# A nanobody against a helical face of a DUF4404 protein

A lone histidine sat at one edge of our site, on a mostly helical surface rich in aspartate, glutamate and glutamine. It belonged to the target, a DUF4404 domain-containing protein from Oceanospirillaceae.

Here is the target: MPETAIKEQLQALHQALGEHPELDNETKQLMQQVAQDIENMEQGDASDIAAGLKEQVIHFDNDHPTLAAVVRQIIDTLGRIGV

And here is the starting nanobody: EVQLVESGGGVVQPGGSLRLSCAASGFTYIPLSMDWYRQAAGIERELIASIRSSGSAHYVDSVKGRFTISRDNSENTMYLQMNSLRAEDTGLYYCTAYAKSDSDGGGTSLRKYWGQGTLVTVSS

Every structure and every effect on binding here came from calculation, not experiment. Each mutant was built on, and compared with, the best design so far, which I'll call the baseline. Residues are numbered sequentially along each chain, not by an antibody scheme.

## S54N

Let's begin in the nanobody's CDR2, where Ser54 hydrogen-bonded to target Glu26 through both backbone and side chain. The asparagine mutant was predicted to bind worse. It could not be placed reliably, so I can only suggest that the longer side chain fitted poorly against that carboxylate.

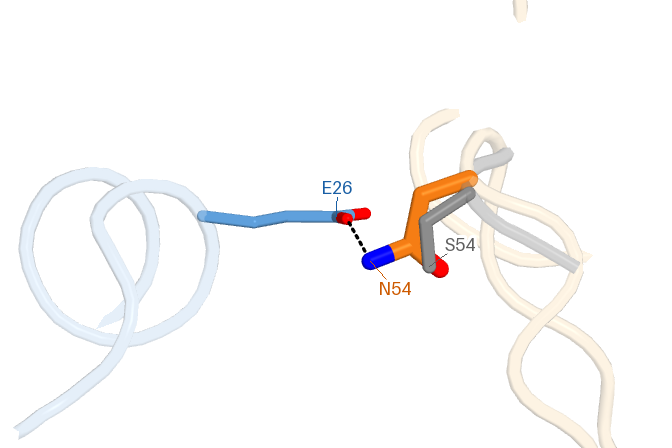
S54N near target Glu26, with the old side chain gray, the new one orange and target residues blue. Only one of the repeated predictions is pictured each time, with dashes for its possible hydrogen bonds; a bond that most other predictions lack is treated as absent in the text.

## H58L

Further along CDR2, His58 lay against target Ile58 and His59 and hydrogen-bonded to the latter. The calculation disfavored leucine here. No dependable pose emerged, but a hydrocarbon side chain cannot make that hydrogen bond, which may have been the cost.

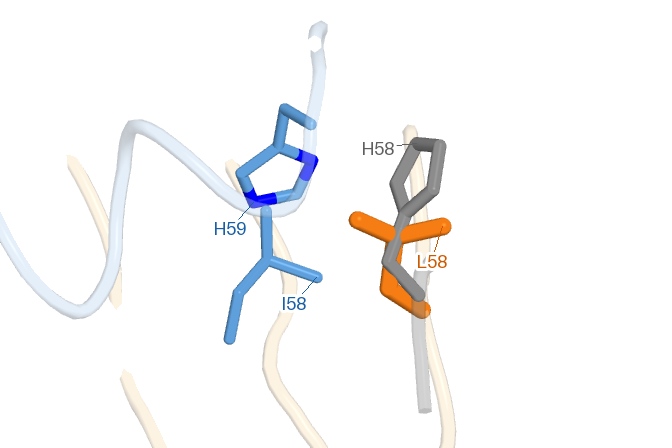
H58L beside target Ile58 and His59.

## H58N

What about asparagine in place of the same histidine, facing target Ile58 and His59? The modelled interaction was about unchanged, and the baseline stood. Asn58 kept the packing and the hydrogen bond, although binder Tyr98 lost its contact with target Gln56. Polarity apparently mattered more than the ring.

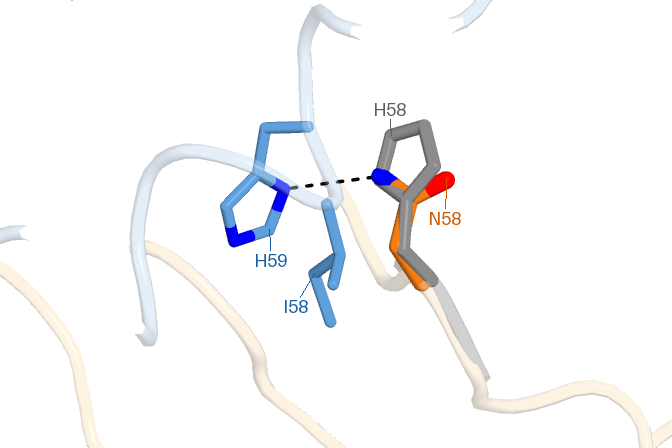
H58N beside target Ile58 and His59.

## R52H/S53H

In CDR2, Arg52 formed a salt bridge with target Asp24, hydrogen-bonded to Thr27 and Gln56, and leaned on Glu26 and His59. Its neighbor Ser53 hydrogen-bonded to target Glu26. With histidines at both positions, the modelled interaction got weaker and the pose was uncertain. Losing arginine's reach and charge plausibly hurt, but either mutation could have contributed.

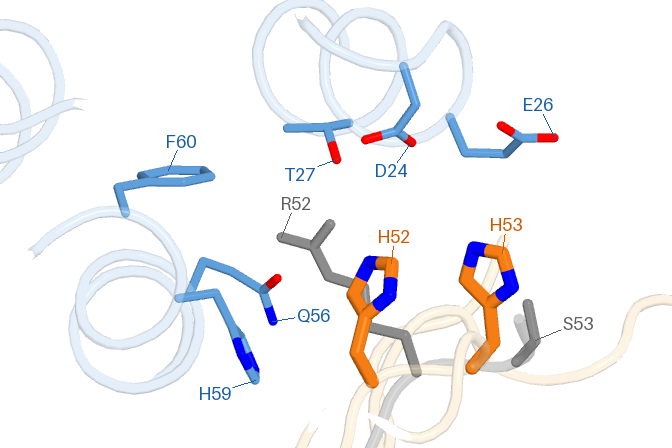
R52H/S53H among target Asp24, Glu26, Thr27, Gln56, His59 and Phe60.

## L110Y

Over in CDR3, Leu110 rested on target Gln33 while its backbone hydrogen-bonded to target Asp37. Tyrosine was disfavored by the calculation. Perhaps the larger ring crowded that backbone contact, though there was no trustworthy structure to check.

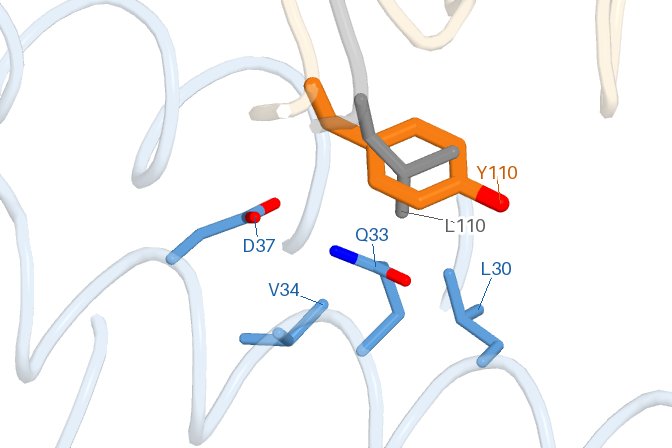
L110Y with target Leu30, Gln33, Val34 and Asp37.

## R52Y

This mutant changed only binder Arg52, with its salt bridge to target Asp24 and hydrogen bonds to Thr27 and Gln56. It was predicted to bind worse. Its placement was unresolved, but the result suggested that a neutral ring could not replace a long, positive side chain near these acids.

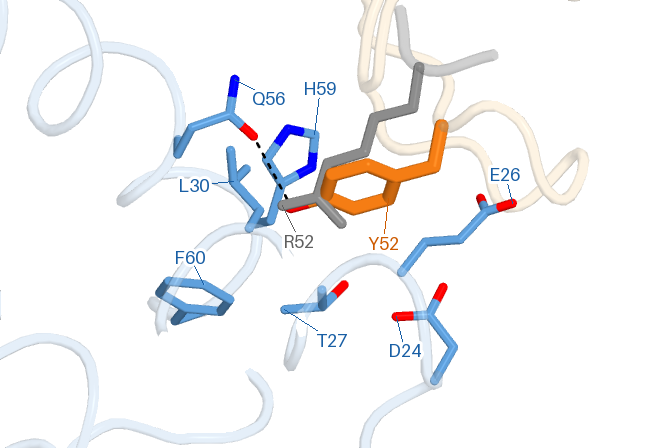
R52Y amid target residues including Asp24, Glu26, Thr27 and Gln56.

## S109R

Ser109 in CDR3 only grazed target Gln33 and Asp37. With arginine there, the modelled interaction got stronger, and this mutant became the baseline. Arg109 reached target Asp45, lying against it and forming a salt bridge. The likely gain was a charged partner that serine had been too short to reach.

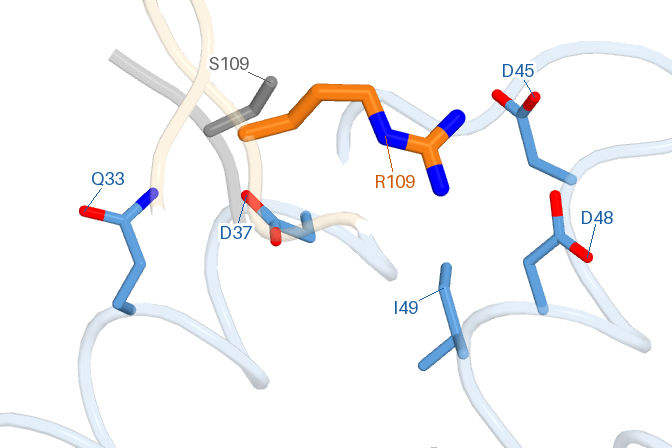
S109R with target Gln33, Asp37, Asp45, Asp48 and Ile49.

## G107Y

Nearby in CDR3, Gly107 had no lasting contact with the target. The calculation favored tyrosine, and it was carried forward. Tyr107 lay along target Gln36, Asp37 and Asn40, hydrogen-bonding to Gln33 and Asp37 and to the backbone of Gln36 and Asp37. A broad ring with a hydroxyl probably suited this polar stretch of helix.

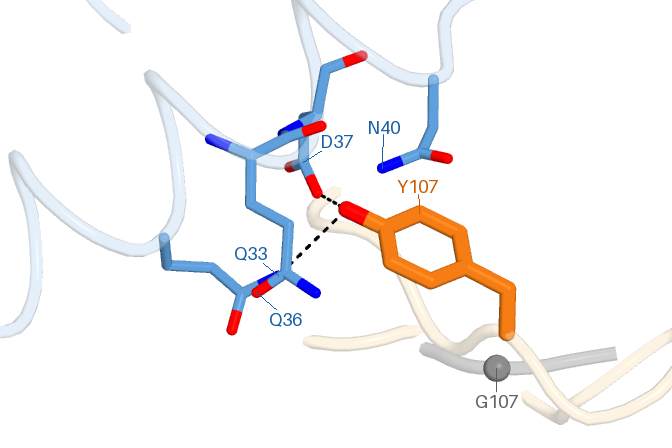
G107Y with target Gln33, Gln36, Asp37 and Asn40.

## K112N

Lys112 of CDR3 pressed against target Glu55 in a salt bridge. The asparagine mutant was predicted to bind better and became the baseline.

Asn112 turned to target Asp48, packing there and hydrogen-bonding to its side chain and backbone. Elsewhere, binder Arg52 gained contact with target Leu30, while binder His58 lost a hydrogen bond to the backbone of target His59. Well-placed neutral hydrogen bonds seemingly outweighed a flexible ion pair.

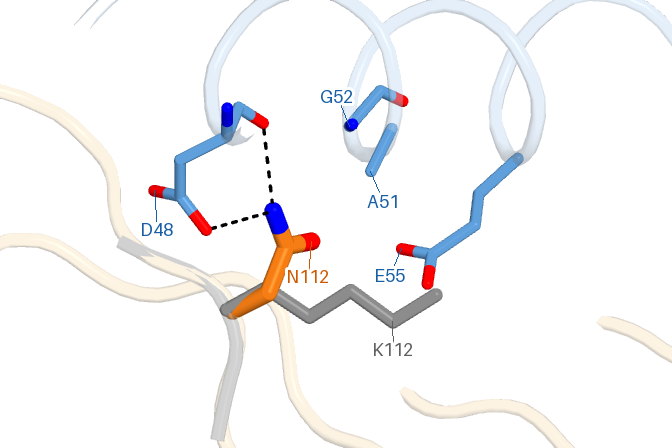
K112N with target Asp48, Ala51, Gly52 and Glu55.

## H58Y

Binder His58 still touched target Ile58 and hydrogen-bonded to target His59. Tyrosine made the modelled interaction weaker. It kept only the Ile58 contact, while binder Ser50 stopped packing against target His59, and binder Arg52 lost a salt bridge to target Glu26 and its contact with Leu30. Taken with leucine and asparagine, this suggested a need for a compact hydrogen-bonding side chain.

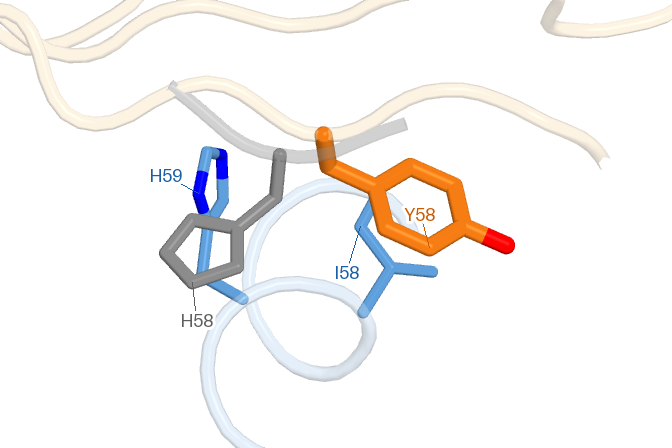
H58Y beside target Ile58 and His59.

## D35Y

In CDR1, Asp35 sat against target Glu55, two negative charges close together. Tyrosine made little difference to predicted binding and was not kept. The nanobody adopted a different pose, with Tyr35 touching target Gln33 and Asp37 and hydrogen-bonding to Asp37 and the Gln33 backbone. So this was no clean test of removing the repulsion.

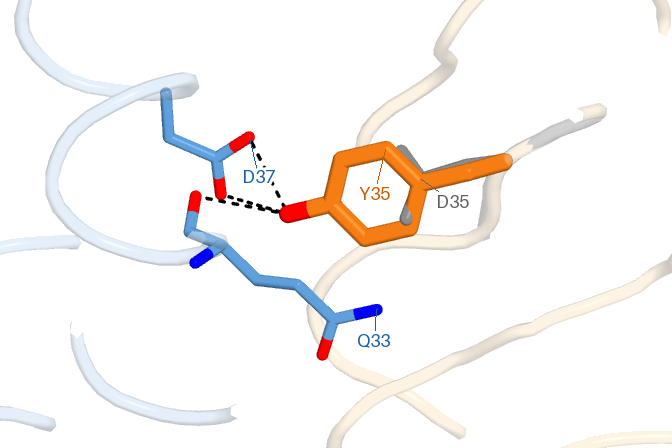
D35Y with target Gln33 and Asp37, the old binder laid onto the new pose.

## Y107Q/N112R

In CDR3, Tyr107 engaged target Gln33, Gln36, Asp37 and Asn40, and binder Asn112 held target Asp48. The double mutant was disfavored by the calculation. Gln107 merely brushed target Asn40, while Arg112 lay on target Ala51, Gly52 and Glu55, forming a salt bridge with the glutamate. That bridge apparently could not repay the lost contacts, though the mutations' effects were not separated.

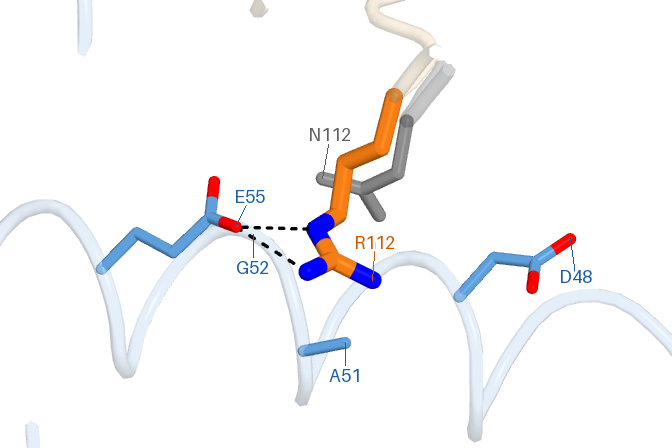
N112R with target Asp48, Ala51, Gly52 and Glu55.

## L32K/R109W

Leu32 in CDR1 touched target Leu30, and binder Arg109 by now formed salt bridges with target Asp45 and Asp48. This mutant was predicted to bind far worse.

Lys32 still touched target Leu30, but Trp109 lay on target Asp37, Asn40 and Met41, without the bridges. CDR2 also loosened its hold on target Glu26. These losses probably outweighed a new bridge from binder Arg111 to target Asp45, but neither mutation can be blamed alone.

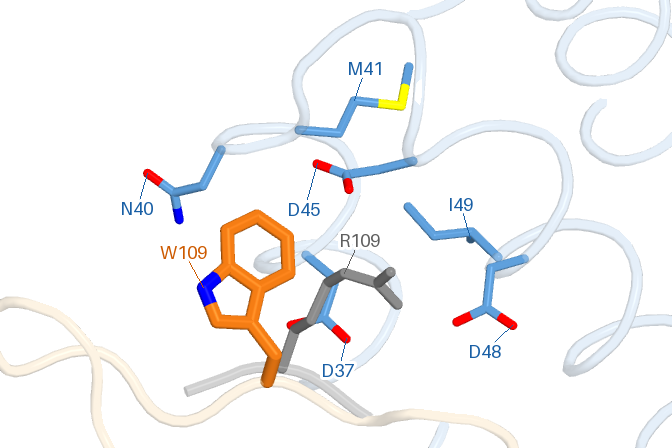
R109W with target Asp37, Asn40, Met41, Asp45, Asp48 and Ile49.

## S56Y

Ser56 in CDR2 made only glancing contact with target Glu26 and His59. With tyrosine, the modelled interaction got much weaker. The ring hardly met His59, and binder Asp35, Ser50 and Arg52 lost, respectively, packing on target Glu55, packing on His59 and the Asp24 salt bridge. Tyrosine's own contacts did not explain the drop; its bulk may have unsettled its neighbors.

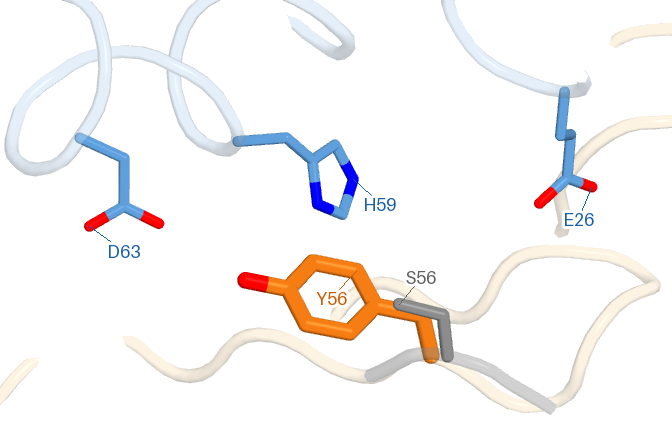
S56Y with target Glu26, His59 and Asp63.

## L32E/D35S

Back in CDR1, Leu32 rested on target Leu30, and binder Asp35 still faced the like charge of target Glu55. The calculation favored this pair, which joined the baseline.

Glu32 kept the Leu30 contact, while Ser35 and binder Thr96 now hydrogen-bonded to target Glu55. Binder Lys100 also gained contact with target Gln33. Trading repulsion for hydrogen bonding is an attractive explanation, but D35S was never tested alone.

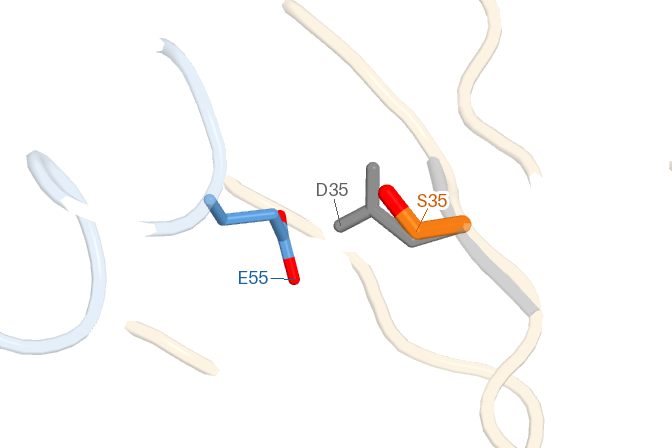
D35S beside target Glu55.

## R109G

Binder Arg109 stretched across target Asp37, Asp45, Asp48 and Ile49, pairing its charge with Asp45 and Asp48. The glycine mutant was predicted to bind worse. Gly109 scarcely reached target Asp37, and binder Lys100 and Tyr107 lost hydrogen bonds to target Gln33. Like the serine and tryptophan results, this fitted a preference for length combined with positive charge.

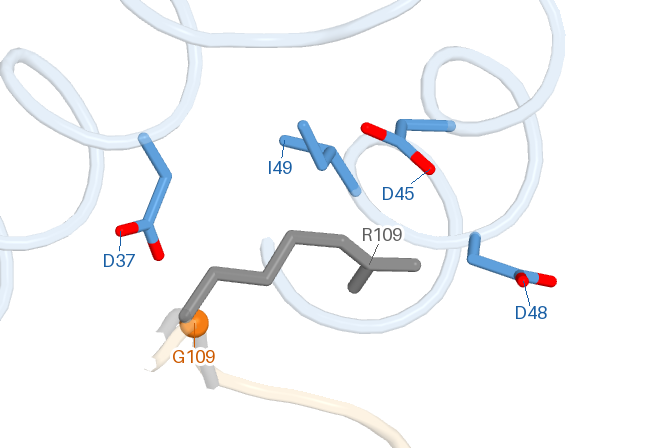
R109G with target Asp37, Asp45, Asp48 and Ile49.

## E32D

Binder Glu32 lay against target Leu30. Shortening it to aspartate left predicted binding about level, so glutamate stayed. Asp32 kept the contact, and binder Leu110 now touched target Leu30 too. The acid's exact length seemed unimportant.

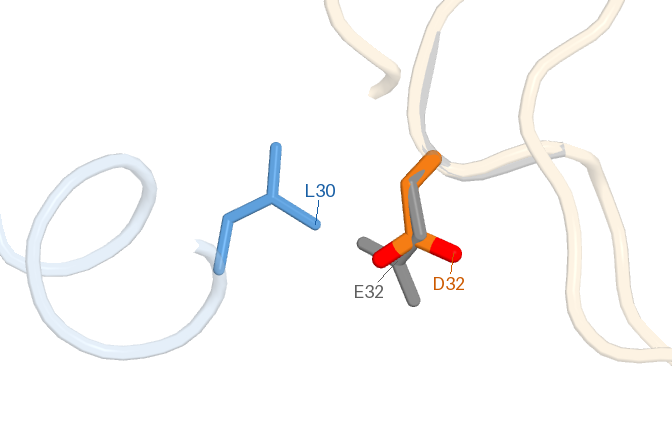
E32D beside target Leu30.

## S35Y/H58Y

Binder Ser35 hydrogen-bonded to target Glu55, while binder His58 engaged target Ile58 and His59. Tyrosine at both positions was strongly disfavored by the calculation. Without a reliable pose, I can only infer that bulky rings disrupted these polar contacts, in line with the earlier result for H58Y alone.

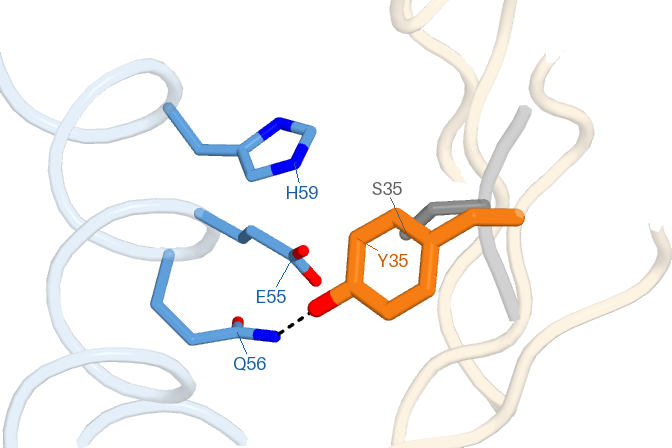
S35Y with target Glu55, Gln56 and His59.

## What this target wants from a binder

The best design carried L32E/D35S/G107Y/S109R/K112N. It was predicted to bind far better than the start, with a confidently modelled interface.

Here is its sequence: EVQLVESGGGVVQPGGSLRLSCAASGFTYIPESMSWYRQAAGIERELIASIRSSGSAHYVDSVKGRFTISRDNSENTMYLQMNSLRAEDTGLYYCTAYAKSDSDGGYTRLRNYWGQGTLVTVSS

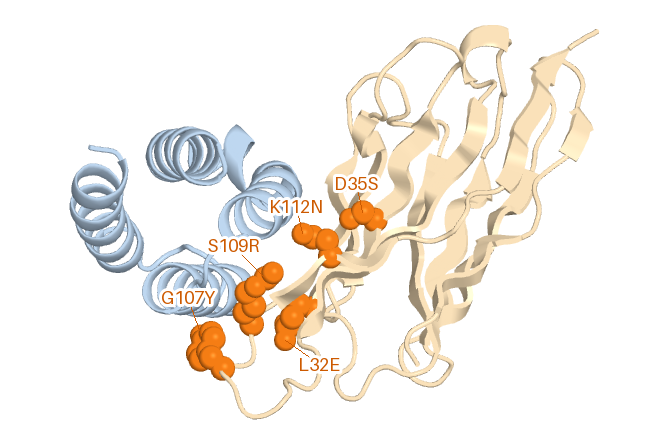
The final complex, with the target pale blue, the binder pale orange and side chains that differ from the start as orange spheres.

So what should you take home? In CDR2, the predictions favored Arg52 against target Asp24 and Glu26, small hydrogen-bonding serines beside it, and histidine or asparagine at binder position 58, facing target His59. In CDR3, they favored Tyr107 along the polar helix, Arg109 reaching target Asp45 and Asp48, Leu110 against target Gln33, and Asn112 hydrogen-bonding to target Asp48. Around target Glu55, the favored design offered neutral hydroxyls from Ser35, Tyr37 and Thr96, while binder position 32 accepted either acid.

The predictions argued against giving up either of those arginines, against tyrosine at binder positions 52, 56, 58 and 110, and, more tentatively, against an acid facing target Glu55. On this acidic surface they favored positive charge at particular positions, and well-fitted neutral hydrogen bonds at others.